Mutating a minibinder against an anaerobic ribonucleotide reductase activating protein

The starting design was a 76-residue minibinder, modelled against a loop-rich face of the anaerobic ribonucleoside-triphosphate reductase-activating protein from Bacillota. All structures and binding changes here were predicted by computation, and none was observed experimentally.

Target sequence: MLKYAGIIPDSTVDGPGIRTVIFMQGCIHDCPGCHNPQTHDINEGEEITPRELAKMVLQNLKSNHAGLTLSGGDPFLQDEELCEMLEFVKKRMPDLNIWAYTGYLFDEIKDSPMLKYLDVVVDGPFIMAKKSLKLIYCGSANQRLIDVKKTLAEGKIIELKVDRQGRIL

Starting design: GFLERFLELVARHNATDDPAEKERLREEHAALQRAAGIPEEMAADPEEFAGFTPEEVVLRFLMQLSFAGVDYQRFQ

This is the structural model for those sequences.
Amino acid sequence: MLKYAGIIPDSTVDGPGIRTVIFMQGCIHDCPGCHNPQTHDINEGEEITPRELAKMVLQNLKSNHAGLTLSGGDPFLQDEELCEMLEFVKKRMPDLNIWAYTGYLFDEIKDSPMLKYLDVVVDGPFIMAKKSLKLIYCGSANQRLIDVKKTLAEGKIIELKVDRQGRIL
Amino acid sequence: GFLERFLELVARHNATDDPAEKERLREEHAALQRAAGIPEEMAADPEEFAGFTPEEVVLRFLMQLSFAGVDYQRFQ
Repeated sequence: MLKYAGIIPDSTVDGPGIRTVIFMQGCIHDCPGCHNPQTHDINEGEEITPRELAKMVLQNLKSNHAGLTLSGGDPFLQDEELCEMLEFVKKRMPDLNIWAYTGYLFDEIKDSPMLKYLDVVVDGPFIMAKKSLKLIYCGSANQRLIDVKKTLAEGKIIELKVDRQGRIL
Repeated sequence: GFLERFLELVARHNATDDPAEKERLREEHAALQRAAGIPEEMAADPEEFAGFTPEEVVLRFLMQLSFAGVDYQRFQ
């Protein structure tokens, strides 16, 4: 069973292009200044099977969607169950671009089985003192946009390069 | 609506060199955001958008609201 807080079918601000976003339920990071604390308690949110969530995602994704984003609390708290969902989705859409937001640092999740399904991880906790409106696809300057496939292949952190309009270079 | 006024105030703020006018526009911009229910710590300072196009401003502002868990869809 997966716990989620909500789904935004068509977001333009949670990664490049128009994306379906799943806000997962449950977070242990307790970031000061979080305006979404209702997503922190893993015992709350809505329950769904991995297969049912995969069906909802596949039914929503259209040709104008750039991908899927996992956000909300912290998806990596439910990474094993999310693997089942993502496996079902990737069987139908093998080239689907998938982003995930996490308060963990990459080194803390480098062994997660979920990483093989992801194209980008935005790692690091939101830190209010480092908030900047000059950033794109992340909220504070400590966070990184990590190219997962290249990072795993090269054995070192490889970050995306992004222009001011949010295009991946 | 809100985004049109938000963008207007950013543009006016960043177009003037008069410190007193800049401060008045900063205060008016903050008041607009407060009236719209944006948490004070998430309120944008128009100075931060200097040199950005309107599209770049909107993207970054709404993106910051999303990361903070503020409902940004009501401004669309």

The binder's third helix lay across the target's V13 and its loop from L133 to G139. The binder loop before that helix reached the target's H35, M128, K131 and R164, while the tail sat near target S11 and V13. Each candidate was built on the working design, meaning the best so far, and compared with it.

The first candidate combined L59F and M63Q in the third helix. Our calculations indicated that the pair favored complex formation. L59 had touched only the target's V13, whereas the larger F59 ring also reached I136 and Y137. Q63 stayed against target V13 and I136 and added hydrogen bonds to the backbone of L135 and Y137, which methionine had not made. Better hydrophobic coverage and a polar partner for the backbone could both have helped, although the binder's A68 lost its backbone hydrogen bond to target H35. Both mutations were carried forward.

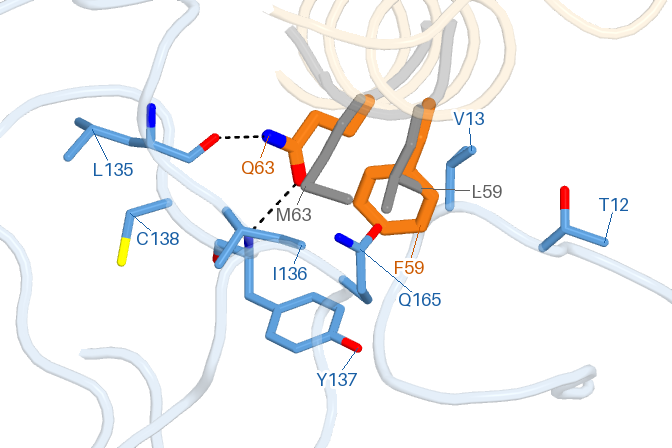
L59F and M63Q near target V13, L135, I136 and Y137, with old side chains in gray, new ones in orange and target residues in blue. In every panel, a dashed line is a polar contact in that particular model; the text goes by what most predictions agree on, which may be fewer bonds.

Under Q63M and F67W, both in the same helix, predicted binding was worse. Methionine gave up the hydrogen bonds to the target backbone and the contact with V13. W67 met the same target residues as phenylalanine had (Y101, Y137, C138 and G139) and added a hydrogen bond from its backbone to N36. Losing glutamine's bonds was a plausible cause, but the two effects were not separated. Neither mutation was kept.

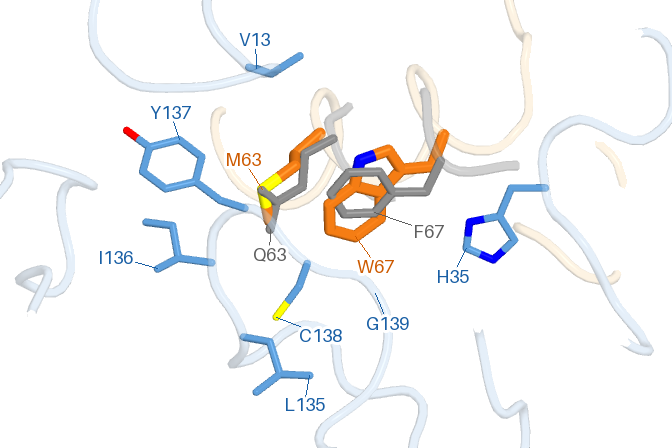
Q63M and F67W beside target V13, L135, Y137, C138 and G139.

With R60E and L62I applied to that helix, association with the target was expected to weaken sharply. The model could not place this binder reliably, so there were no new contacts to read. Previously, R60 had lain along target L133 and K134 and hydrogen-bonded to the backbone of K134 and R164, while L62 touched V13. Glutamate cannot donate hydrogen bonds to backbone carbonyls as arginine can, which made it a suspect. The working design stayed as it was.

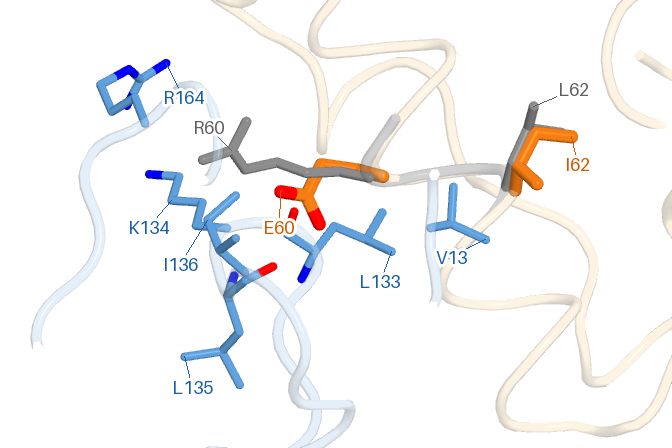
R60E and L62I with target V13, L133, K134 and R164.

The variant carrying F52L, in the loop before the helix, and Q63E showed reduced binding in the model. F52 had rested against target K134 and R164, and the smaller leucine only grazed that area. E63 kept a hydrogen bond to the backbone of target Y137 but lost the one to L135, consistent with losing the amide's donor group. New polar contacts elsewhere, including a salt bridge from binder E48 to target K131, apparently did not compensate, and the pair was dropped.

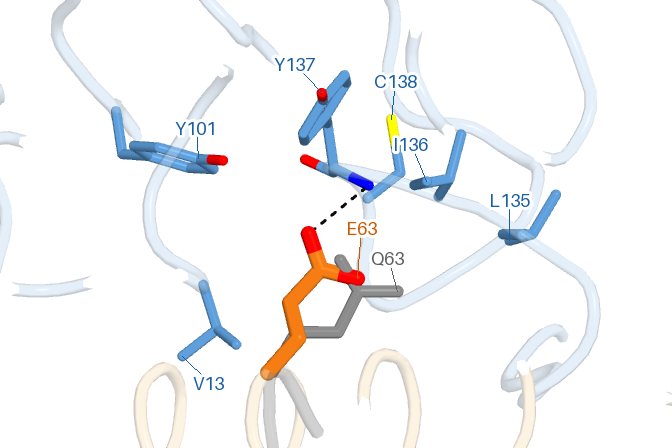
Q63E among target V13, L135, I136 and Y137.

Next came the loop mutations E48I and G51Y, which by our calculations disfavored complex formation. Isoleucine remained against target L133 and touched K134, but the hydrogen bond from the binder's backbone to K134 disappeared. Y51 merely retained glycine's backbone hydrogen bond to target R164, so its ring added no contact. Replacing a flexible glycine and a soluble glutamate may have disturbed the loop. Neither was kept.

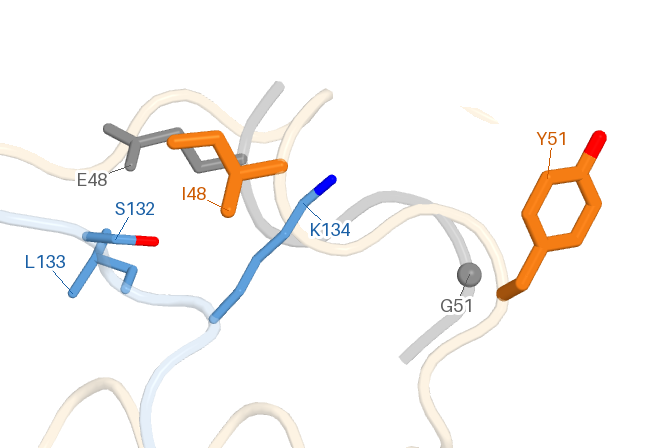
E48I and G51Y with target S132, L133 and K134.

Under the helix mutations E56D and F67Y, computed binding was worse. E56 had made a salt bridge to target R164 and a hydrogen bond to Q165. Aspartate, with the same charge but one carbon less, held neither, and the binder's G51 and F52 also let go of R164. Y67 gained hydrogen bonds to target Y101 and the V13 backbone, but the loss around R164 probably outweighed them. The candidate was discarded.

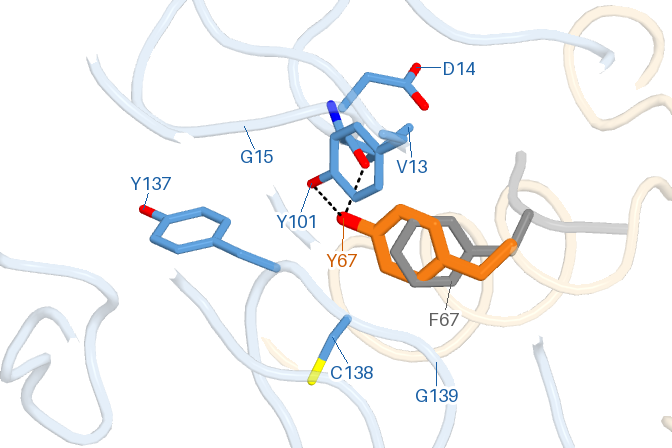
F67Y near target V13, Y101, Y137, C138 and G139.

When E48W and E56Y were applied, the interaction was predicted to weaken greatly. No dependable bound arrangement emerged. These mutations put bulky aromatics in place of the glutamate beside target L133 and K134 and the one paired with R164 and Q165. Crowding or the missing salt bridge might have been responsible, but neither could be checked. Both glutamates stayed.

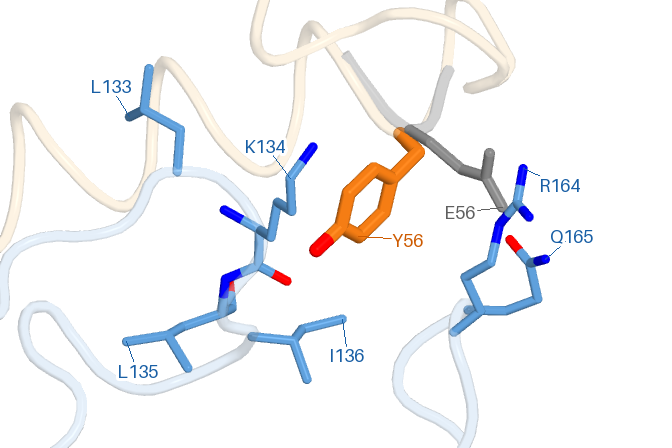
E56Y near target R164 and Q165, with the variant laid onto the earlier design's pose.

The S66K and F67W variant, mutated near the end of the helix, showed improved predicted binding. Serine had hydrogen-bonded to target D14. The longer, positively charged lysine made a salt bridge there, hydrogen-bonded to Y101 and brushed V13. W67 left target Y137 but spread to H35 and F126, keeping Y101, C138 and G139. Since tryptophan had lost ground when paired with Q63M, its value may have depended on its neighbors. Both mutations entered the working design.

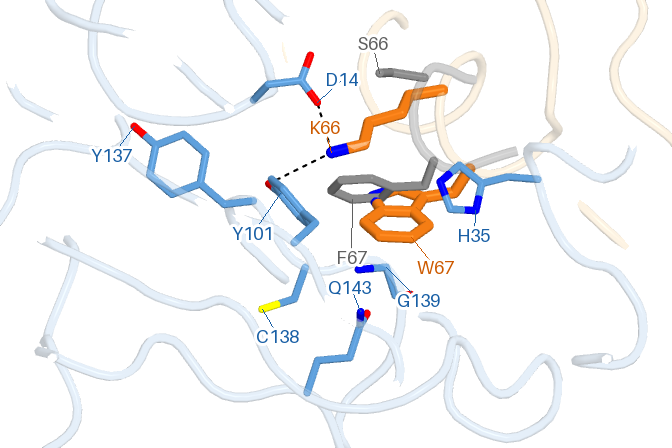
S66K and F67W with target D14, H35, Y101, C138 and G139.

Our calculations indicated that E27R, in the second helix, with Q64Y, in the third, disfavored binding. Position 27 had no lasting target contact with either charge, and Y64 simply leaned on target L133 as glutamine had. Binder E41 lost target M128 and binder K66 lost V13, while W67 gained Q143. These small shifts gave no clear explanation, and the mutations were dropped.

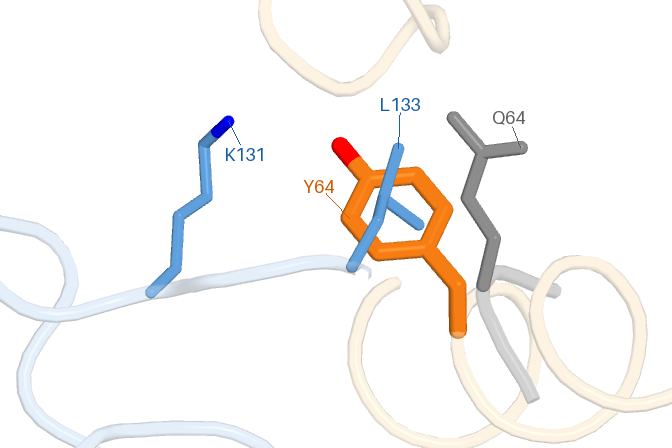
Q64Y beside target K131 and L133.

Under E48D alone, modelled binding was far worse. Aspartate still touched target L133, but earlier in the loop binder E41 lost target M128, and binder M42 lost both F126 and M128. Because the charge was unchanged, I inferred that glutamate's length or backbone preference helped position this loop. E48 was retained.

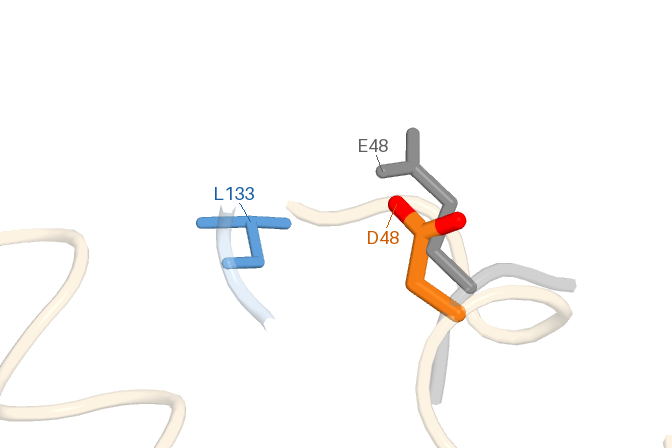
E48D next to target L133.

With M42Y and G69H, in the loops on either side of the third helix, the interaction was expected to weaken substantially. Y42 kept methionine's contacts with target F126, M128 and K131, adding H35 and a hydrogen bond to the G33 backbone. H69 pressed against target H35 and N36, where glycine had hardly reached H35. Binder A44 and Q73 lost their contacts with target L133 and I8, respectively. The contacts did not explain so large a drop, though crowding around H35 was possible. Neither mutation was kept.

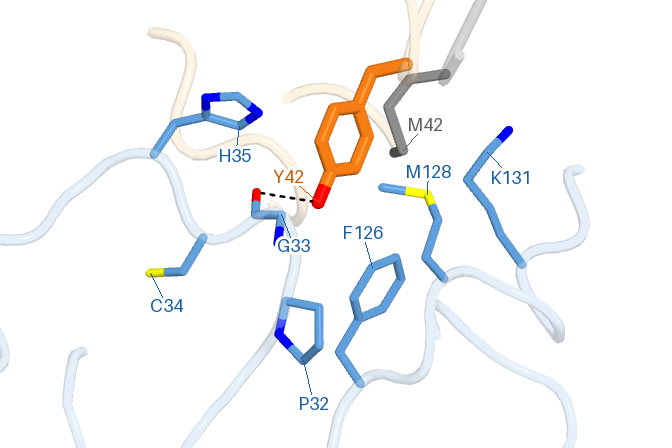
M42Y among target G33, H35, F126, M128 and K131.

The variant with M42F and P54E showed improved binding in the predictions. F42 met the same target residues as methionine, F126, M128 and K131, and a rigid, nonpolar ring may have fitted that largely hydrophobic patch better. Position 54, at the start of the third helix, had no persistent target contact before or after, so any effect there was presumably indirect. Binder L62 also gained contact with target V13. Credit could not be divided, and both mutations were carried forward.

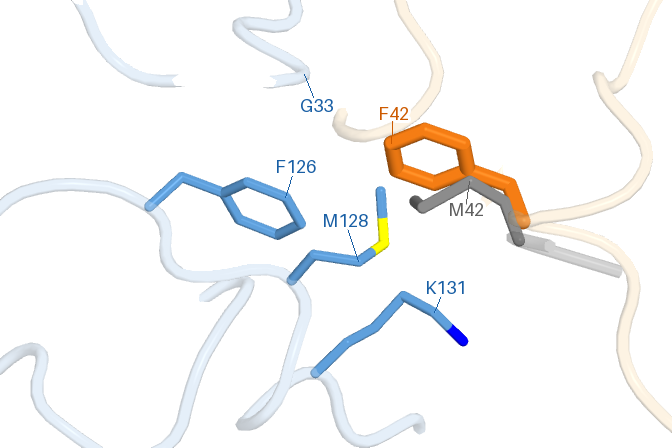
M42F with target G33, F126, M128 and K131.

For L62I by itself, our calculations favored complex formation. Both isomers touched target V13, but with isoleucine in the helix, Y72 in the binder's tail gained contacts with target D14 and F23. Binder Q76 gained a hydrogen bond to target S11 and lost one to the D10 backbone, while binder R60 lost its bond to the R164 backbone. The different branching may have helped the tail settle. The result also pointed to R60E as the likelier cause of that earlier pair's failure. I62 was kept.

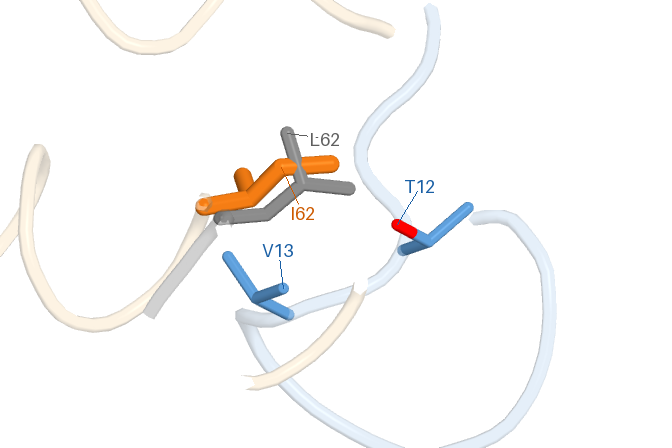
L62I beside target T12 and V13.

Under the reversions I62L and W67F, predicted binding was much worse. Leucine only skimmed target V13, and the smaller phenylalanine lost H35, Y101 and Q143, keeping F126, C138 and G139. That fitted the earlier preference for isoleucine and suggested that tryptophan's broad ring mattered in this setting, though its share was not isolated. I62 and W67 stayed.

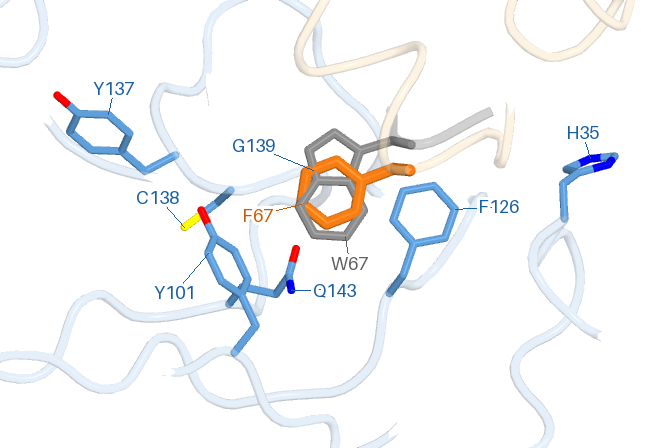
W67F with target H35, Y101, F126, C138, G139 and Q143.

When Y72N was applied to the tail, binding was expected to weaken. Tyrosine had covered target I8, V13, D14 and F23 and hydrogen-bonded to D14, whereas asparagine made only a glancing contact with V13. A small polar side chain evidently could not span that patch, and Y72 was retained.

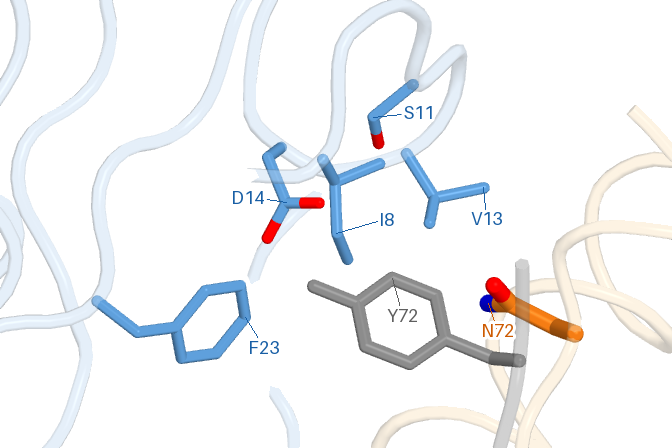
Y72N among target I8, V13, D14 and F23.

The best design overall carried M42F, P54E, L59F, L62I, M63Q, S66K and F67W. It was predicted to bind far better than the start, with a confidently modelled interface.

Final design: GFLERFLELVARHNATDDPAEKERLREEHAALQRAAGIPEEFAADPEEFAGFTEEEVVFRFIQQLKWAGVDYQRFQ

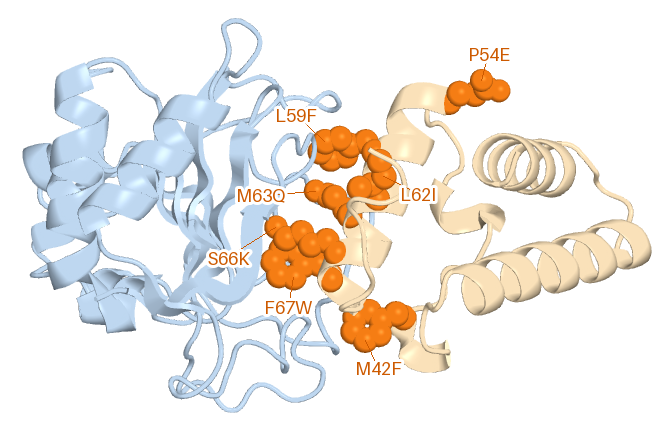
The whole final complex, with the target in pale blue, the binder in pale orange and side chains that differ from the start as orange spheres.

For this target, the predictions favored a helix with hydrophobic side chains against target V13, namely binder F59 and I62. They favored Q63 for bonding to the backbone of target L135 and Y137, K66 for pairing with D14, and, in that company, W67 for spanning H35, Y101 and F126. Around this core, they favored binder F42 at target F126 and M128, Y72 over I8 and F23, E56 reaching R164 and Q165, R60 facing the backbone around L133, and E48 and F52 in the loop. Several of these preferences rested on paired mutations.

The clearest changes to avoid were shortening binder E48 and shrinking Y72, both tested alone. Paired results also argued against an acid at 60 or 63, any tested replacement of E56, and added bulk at 51, 64 or 69. Extra contacts alone did not ensure better predicted binding, especially when established ones were lost elsewhere.